Q: How can a nanobody grip a site on ribosomal protein eS6 where exposed hydrophobic side chains sit among charged groups that are costly to strip of water?

The target is: MAFKIVISEPKSKKAWQIEKDAPSLIGKKIGEKIDGSLIGLSGFTLQITGGSDKEGFPMRYDLDGVARKKALLTKGVGFRGTKKIRKVKYKVKGMRKRKYIRGNTVSDSIIQVNLKVVEGEGDIPVILGIPPKEKKEEPKPEEKPKEEQKPKEEPKKEGE

The starting nanobody is: QVQLQESGGGLVQAGGSLRLSCAASGSTLSINWDGWYRQAPGKEREFVAAIGSLGNTYYRDSVKGRFTISRDNAKNTVYLQMNSLKPEDTAVYYCAAEVRRRDYPKAYWGQGTQVTVSS

Predicted starting complex, target first:
């Protein structure tokens, strides 16, 4: 059972994606943790934060089960609260709409699972064998784009 | 604390069969999943087969129809029956078990058993 697995590291605000056979995720809910060794991240503990089914509908933490349901949503996961008039998008305060969403439990109908790191140290892309992504420079200061981490205010800068 | 020990590996001709065993000892903790993984030299460890606590089974596509995972709960042992073996199945095979604790899952791994399929 293969999933697209998105791994977020909150402390670095970075994320990576792998594809892995991980049937141990089946039956787990949003909020549950997994041992990272089952997906190649030994020494890490990860937490399920969400996902998407094979039809693209998002999982929602407050809908128990594996089923897709048509639910009345406010603005949030799966619903933007906008409407289009003459090709112009407008936000409508208080807009609610019945939309399909997926339950909070991973099943064989899910194609993507989102995880965040809860515990663990290491260079995640190196451990997973993901090629490093070249860092793009935004229109920017000339400062120190290639040094170590540095604190700064705004907008860009720092820290690598 | 769970300890897993694989056995049943060896050298076999293509088209042959082997049965791997994975005996669990050291605890009676609740096991959510048992599974088999394999790793060929120079390759990443890959999933082969898994069986859940309710008996539901999952297989890697390349082994489906040839391999069968089963569990004997009385013996705390998981088996992998491997039929119609191909040279591509050559690898070290590891068993793994996921034990669910209240807030903390833990995966335990065996030491591995070599399976070599000659042409």
């Amino acid at each position: 059972m293969a999933f697209k697995i998105v791994i977020s590291e909150p402390k670095s605000k970075k994320a990576w994606q792998i594809e892995k056979d991980a049937p141990s995720l089946i039956g787990k809910k949003i909020g549950e943790k997994i041992d990272g060794s089952l997906i190649g991240l030994s020494g890490f503990t990860l937490q399920i934060t969400g996902g998407s089914d094979k039809e693209g509908f998002p999982m929602r933490y407050d809908l128990d089960g594996v089923a897709r349901k048509k639910a009345l949503l406010t603005k949030g996961v799966g619903f933007r609260g906008t409407k289009k008039i003459r090709k112009v998008k407008y936000k409508v305060k208080g807009m609610r709409k019945r939309k399909y969403i997926r339950g909070n439990t991973v099943s064989d109908s899910i194609i993507q699972v989102n995880l965040k790191v809860v515990e663990g140290e290491g260079d995640i892309p190196v451990i997973l064998g993901i090629p490093p992504k070249e860092k793009k420079e935004e229109p920017k200061p000339e400062e120190k784009p290639k040094e170590e981490q540095k604190p700064k205010e705004e907008p860009k800068k720092e820290g690598e | 604390q769970v300890q897993l020990q694989e056995s049943g590996g060896g050298l076999v001709q293509a088209g042959g069969s082997l049965r791997l065993s994975c005996a669990a000892s050291g605890s009676t903790l609740s096991i959510n999943w048992d599974g088999w993984y394999r790793q060929a030299p120079g390759k990443e460890r890959e999933f082969v087969a898994a069986i859940g606590s309710l008996g539901n089974t999952y297989y890697r596509d390349s082994v489906k129809g040839r391999f069968t995972i089963s569990r004997d709960n009385a013996k705390n042992t998981v088996y992998l029956q491997m039929n119609s073996l191909k040279p591509e199945d050559t690898a070290v095979y590891y068993c793994a078990a996921e034990v669910r604790r209240r807030d903390y899952p833990k995966a335990y791994w065996g030491q591995g058993t070599q399976v070599t399929v000659s042409s």

A: Comparing variants offers clues. All structures and binding effects here are computed predictions, not measurements. Numbering is sequential along each chain, not by an antibody scheme. Each step modifies the parent sequence, the best design so far.

Q: Binder Tyr104 rests against target Thr45, while binder Ala107 touches target Leu38 and Asp35, hydrogen-bonding to the latter through its backbone. What do p.Tyr104Lys and p.Ala107Gln do in CDR3?

A: The modelled interface deteriorates sharply, leaving no reliable placement. Glutamine may crowd the alanine's spot, but either substitution could be responsible.

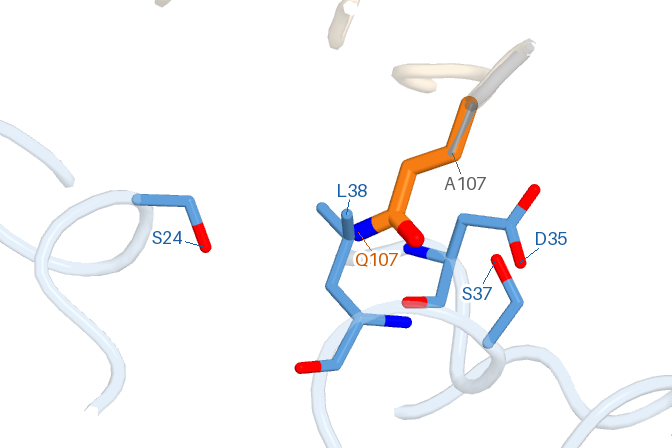
Here p.Ala107Gln is overlaid on the parent pose, old side chain gray and new orange, with target Ser24, Asp35, Ser37 and Leu38 blue. Here and below, any dashes link polar atoms that lie close in one sampled model; some don't hold up in repeat predictions, and the text doesn't count them.

Q: What about p.Ala107Pro with p.Arg100Phe, at a CDR3 arginine lacking a stable contact?

A: Again the modelled interface deteriorates greatly, and docking is uncertain. Proline has no amide hydrogen, which could cost the bond to target Asp35.

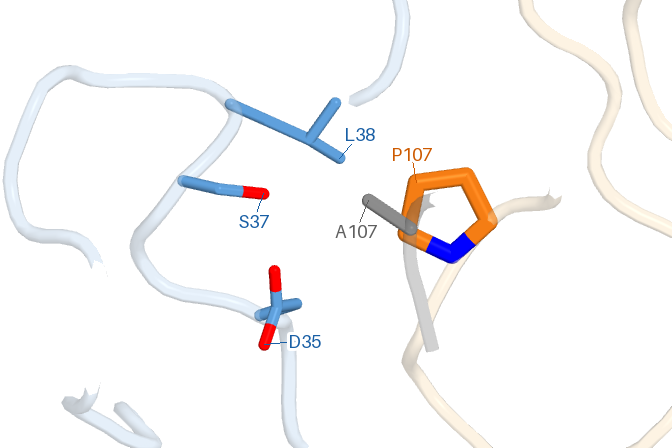
The substitution p.Ala107Pro is shown beside target Asp35, Ser37 and Leu38.

Q: In CDR1, Trp33 lies against target Pro23 and Ser24. How does p.Trp33Met fare with p.Ala107Asp?

A: A large deterioration follows, with no dependable pose. Losing the ring and placing a carboxylate near target Asp35 could both contribute.

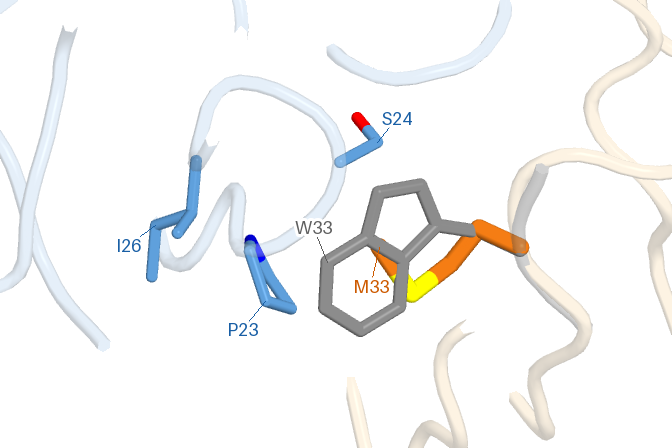
Overlaid on the parent pose, p.Trp33Met appears with target Pro23, Ser24 and Ile26.

Q: Suppose p.Ala107Asp accompanies p.Tyr104Gly, removing the ring beside target Thr45?

A: The modelled interface deteriorates. The nanobody sits differently, its Asp107 forming a salt bridge with target Arg68 and its Gly104 finding no lasting partner. The new charge may favor a positive neighbor.

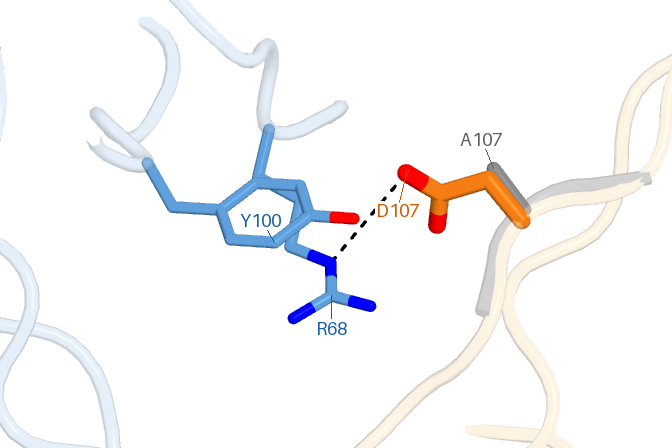
With the parent laid onto the new pose, p.Ala107Asp appears by target Arg68 and Tyr100.

Q: And p.Arg100Ser with p.Tyr104Phe, changing the unengaged arginine and that same tyrosine?

A: The modelled interface is essentially unchanged, so the parent sequence stays. Binder Ser100 remains free and Phe104 grazes target Glu119, suggesting that neither the arginine nor the hydroxyl matters much here.

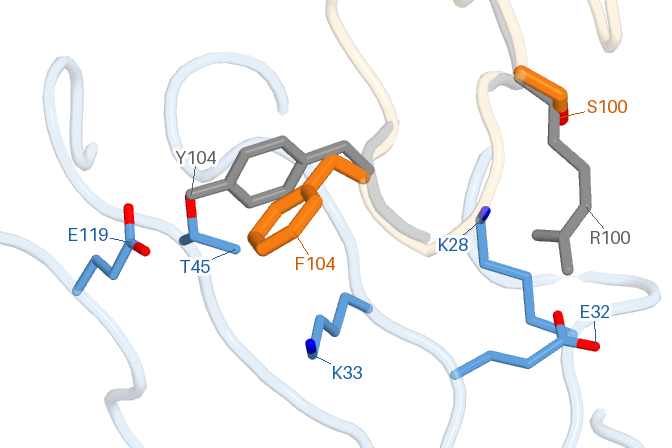
Both p.Tyr104Phe and p.Arg100Ser are drawn with target Lys28, Glu32, Lys33, Thr45 and Glu119.

Q: Binder Lys106 only brushes target Asp35. What happens with p.Lys106Ala plus p.Ala107Asp?

A: This step makes the modelled interface deteriorate. In a changed pose, binder Asp107 pairs with target Arg68, which Ala106 skims. Charge attraction may again explain the move.

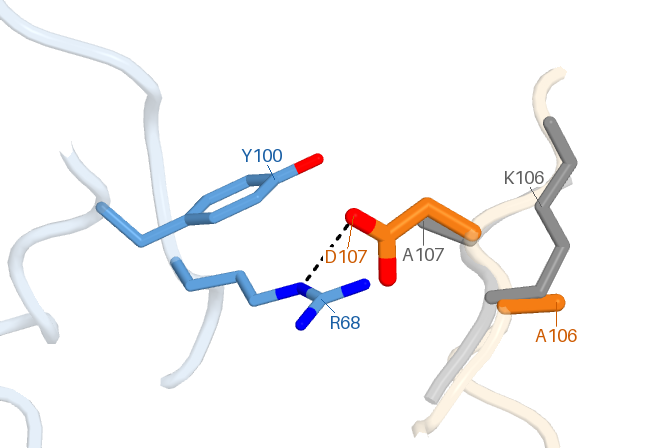
The parent is laid onto the new pose to show p.Ala107Asp and p.Lys106Ala near target Arg68 and Tyr100.

Q: What does p.Ala107Asp do alone, at that contact with target Asp35 and Leu38?

A: The modelled interface deteriorates severely, and no convincing pose remains. This substitution suffices, probably because a larger, negative side chain suits neither the acid nor the leucine.

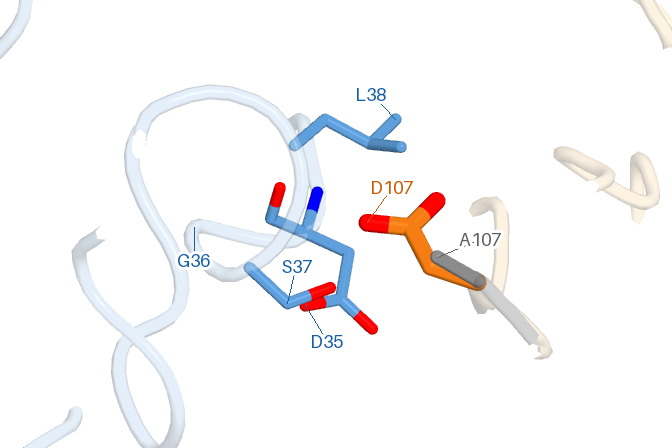
On the parent pose, p.Ala107Asp is overlaid beside target Asp35, Gly36, Ser37 and Leu38.

Q: How about p.Trp33Phe, over target Pro23 and Ser24, with p.Arg100Lys at the free arginine?

A: The modelled interface improves, and both enter the parent sequence. Binder Phe33 keeps those contacts and adds target Leu38, while Lys100 has no regular partner. The smaller ring may fit better, though its effect is not isolated.

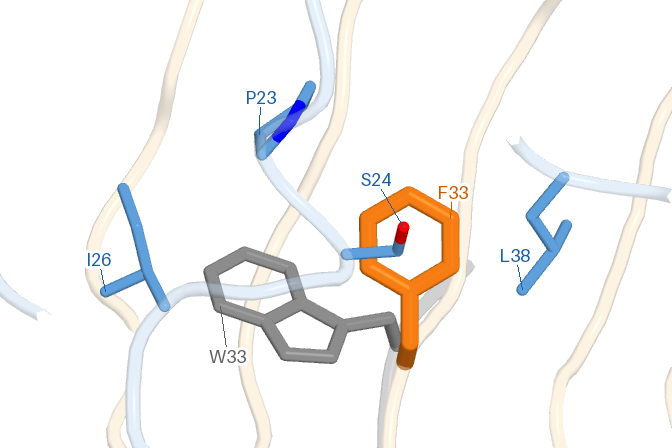
Target Pro23, Ser24, Ile26 and Leu38 are drawn around p.Trp33Phe.

Q: Neither Leu29 in CDR1 nor Gly52 in CDR2 consistently meets the target. What comes of p.Leu29Ser and p.Gly52Phe?

A: Together they improve the modelled interface and are carried forward. Binder Ser29 stays unengaged, Phe52 lightly touches target Pro23 and Ile26, and binder Lys100 gains a salt bridge to target Glu32. The benefit may be partly indirect.

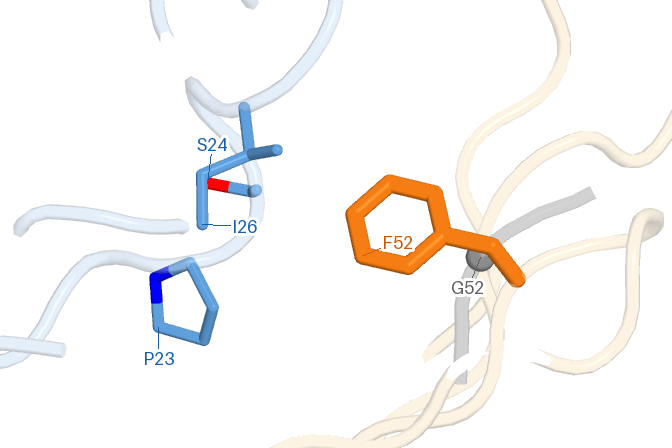
The substitution p.Gly52Phe appears with target Pro23, Ser24 and Ile26.

Q: Binder Phe33 now contacts target Pro23 and Ser24, and binder Ala107 still holds target Asp35 and Leu38. What about p.Phe33Trp with p.Ala107Asp?

A: The modelled interface deteriorates steeply, with no trustworthy placement. Given its earlier effect alone, the aspartate is the likelier cause.

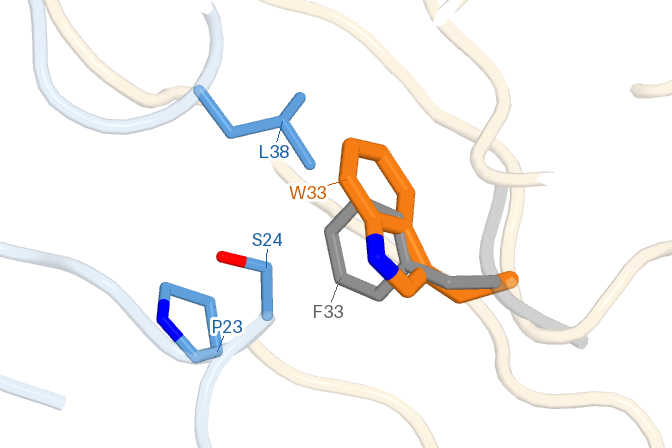
Laid onto the parent pose, p.Phe33Trp is shown with target Pro23, Ser24 and Leu38.

Q: In CDR3, Pro105 leans on target Lys33 and Ile34. What does p.Pro105Ser do?

A: It improves the modelled interface and joins the parent sequence. Binder Ser105 makes backbone-to-backbone hydrogen bonds with target Lys33 and Asp35. Binder Asp103 bonds likewise to that lysine, and binder Lys106 forms a salt bridge with that aspartate. Replacing proline frees an amide hydrogen, probably letting the loop pair with the target strand.

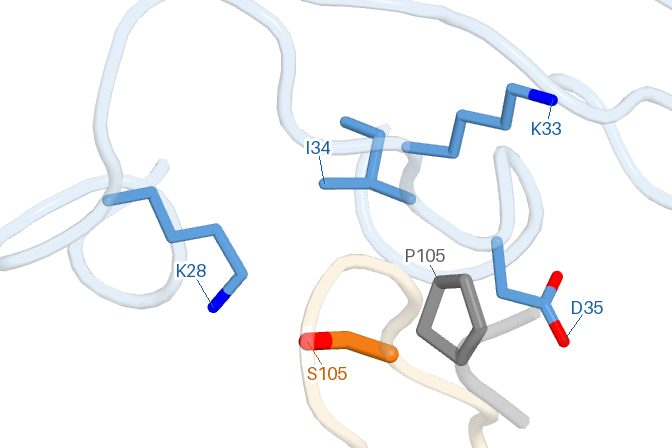
Target Lys28, Lys33, Ile34 and Asp35 accompany p.Pro105Ser.

Q: In CDR2, Tyr58 covers target Met1, Pro23 and Ile26. What if p.Tyr58Leu comes with p.Lys106Asn, at the bridge to target Asp35?

A: The modelled interface deteriorates greatly. Both new residues merely graze the old partners, although binder Phe52 settles against target Ile26 and binder Arg60 bridges to target Asp21. Lost ring packing and lost charge pairing are both plausible causes.

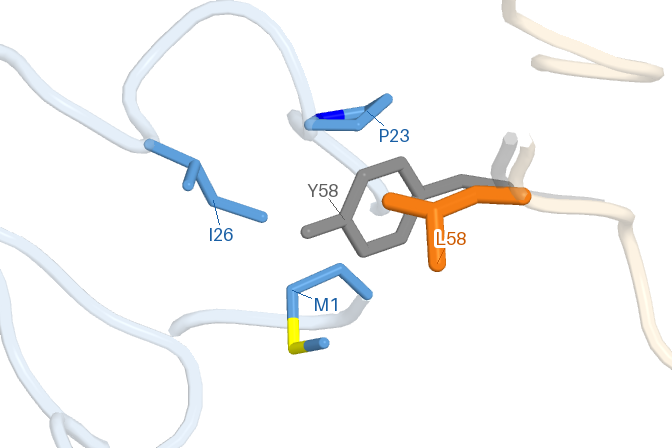
The substitution p.Tyr58Leu is drawn beside target Met1, Pro23 and Ile26.

Q: And p.Phe33Ile alone, replacing the ring on target Pro23 and Ser24?

A: Here the modelled interface deteriorates. Binder Ile33 retains only the serine contact, though Phe52 gains packing against target Ile26. A branched side chain probably covers proline less well than a flat ring.

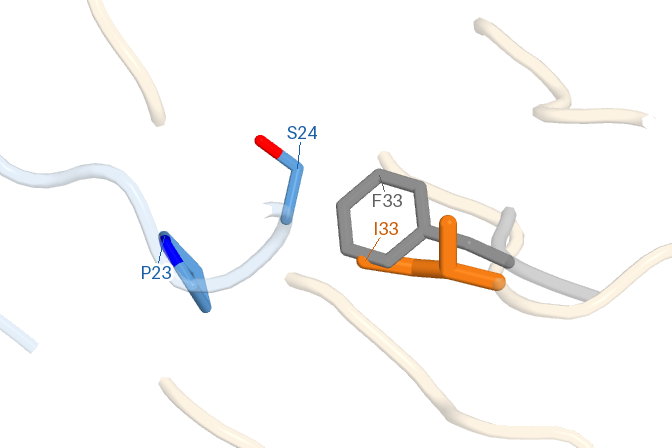
Target Pro23 and Ser24 are shown with p.Phe33Ile.

Q: Binder Glu98 bridges to target Lys28 and touches Leu38, while binder Asp103 bonds to the backbone of target Lys33. What follows p.Glu98Ser and p.Asp103Ser?

A: The pair makes the modelled interface deteriorate. Binder Ser103 keeps the backbone bond, but Ser98 loses the bridge and scarcely reaches the leucine. Binder Phe33 and Tyr58 lose packing, while its Asp34 and Phe52 gain some. Losing the glutamate seems the likelier cause.

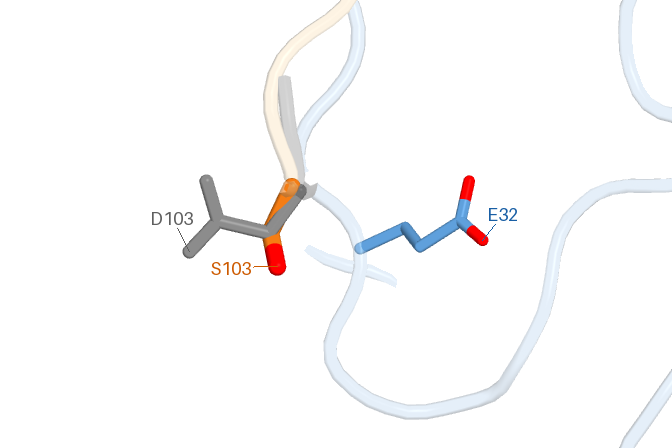
The substitution p.Asp103Ser appears near target Glu32.

Q: What about p.Phe33Gly and p.Lys106Asp, at the ring over target Pro23 and Ser24 and the bridge to target Asp35?

A: The modelled interface deteriorates. Binder Gly33 makes no stable contact, and Asp106 puts like charge near target Asp35; both probably hurt. Binder Tyr37 and Glu98 also leave target Leu38, although binder Phe52 and Arg60 gain contacts.

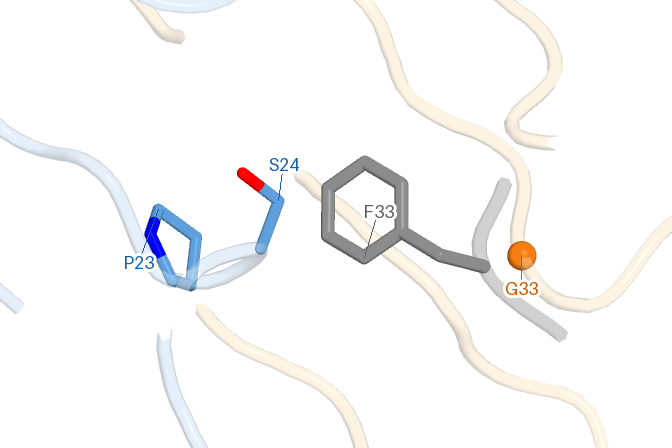
Target Pro23 and Ser24 are drawn beside p.Phe33Gly.

Q: Which design is best overall?

A: The one carrying p.Leu29Ser, p.Trp33Phe, p.Gly52Phe, p.Arg100Lys and p.Pro105Ser. Its interface is confidently predicted and greatly improved over the start.

Its sequence is: QVQLQESGGGLVQAGGSLRLSCAASGSTSSINFDGWYRQAPGKEREFVAAIFSLGNTYYRDSVKGRFTISRDNAKNTVYLQMNSLKPEDTAVYYCAAEVKRRDYSKAYWGQGTQVTVSS

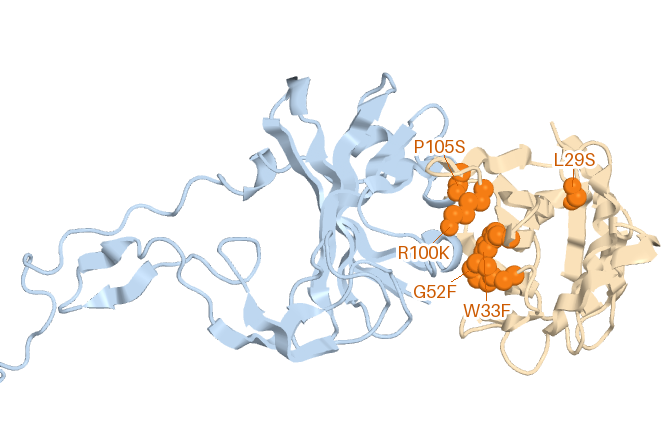
The whole complex shows the target pale blue, the binder pale orange and side chains differing from the start as orange spheres.

Q: What does this target want from a binder?

A: The predictions favor aromatic cover around target Pro23, from binder Phe33, Phe47 and Tyr58, and on target Leu38, from framework Tyr37 and Trp109. They favor a CDR3 backbone paired with target Lys33 and Asp35, with serine rather than proline at binder position 105 and a small alanine at 107. Complementary charges complete the site: binder Glu98, Lys100 and Lys106 meet target Lys28, Glu32 and Asp35, respectively.

They disfavor aspartate at binder position 107 and losing the ring at 33. Less certainly, since those substitutions come in pairs, they also disfavor giving up Tyr58, Glu98 or Lys106.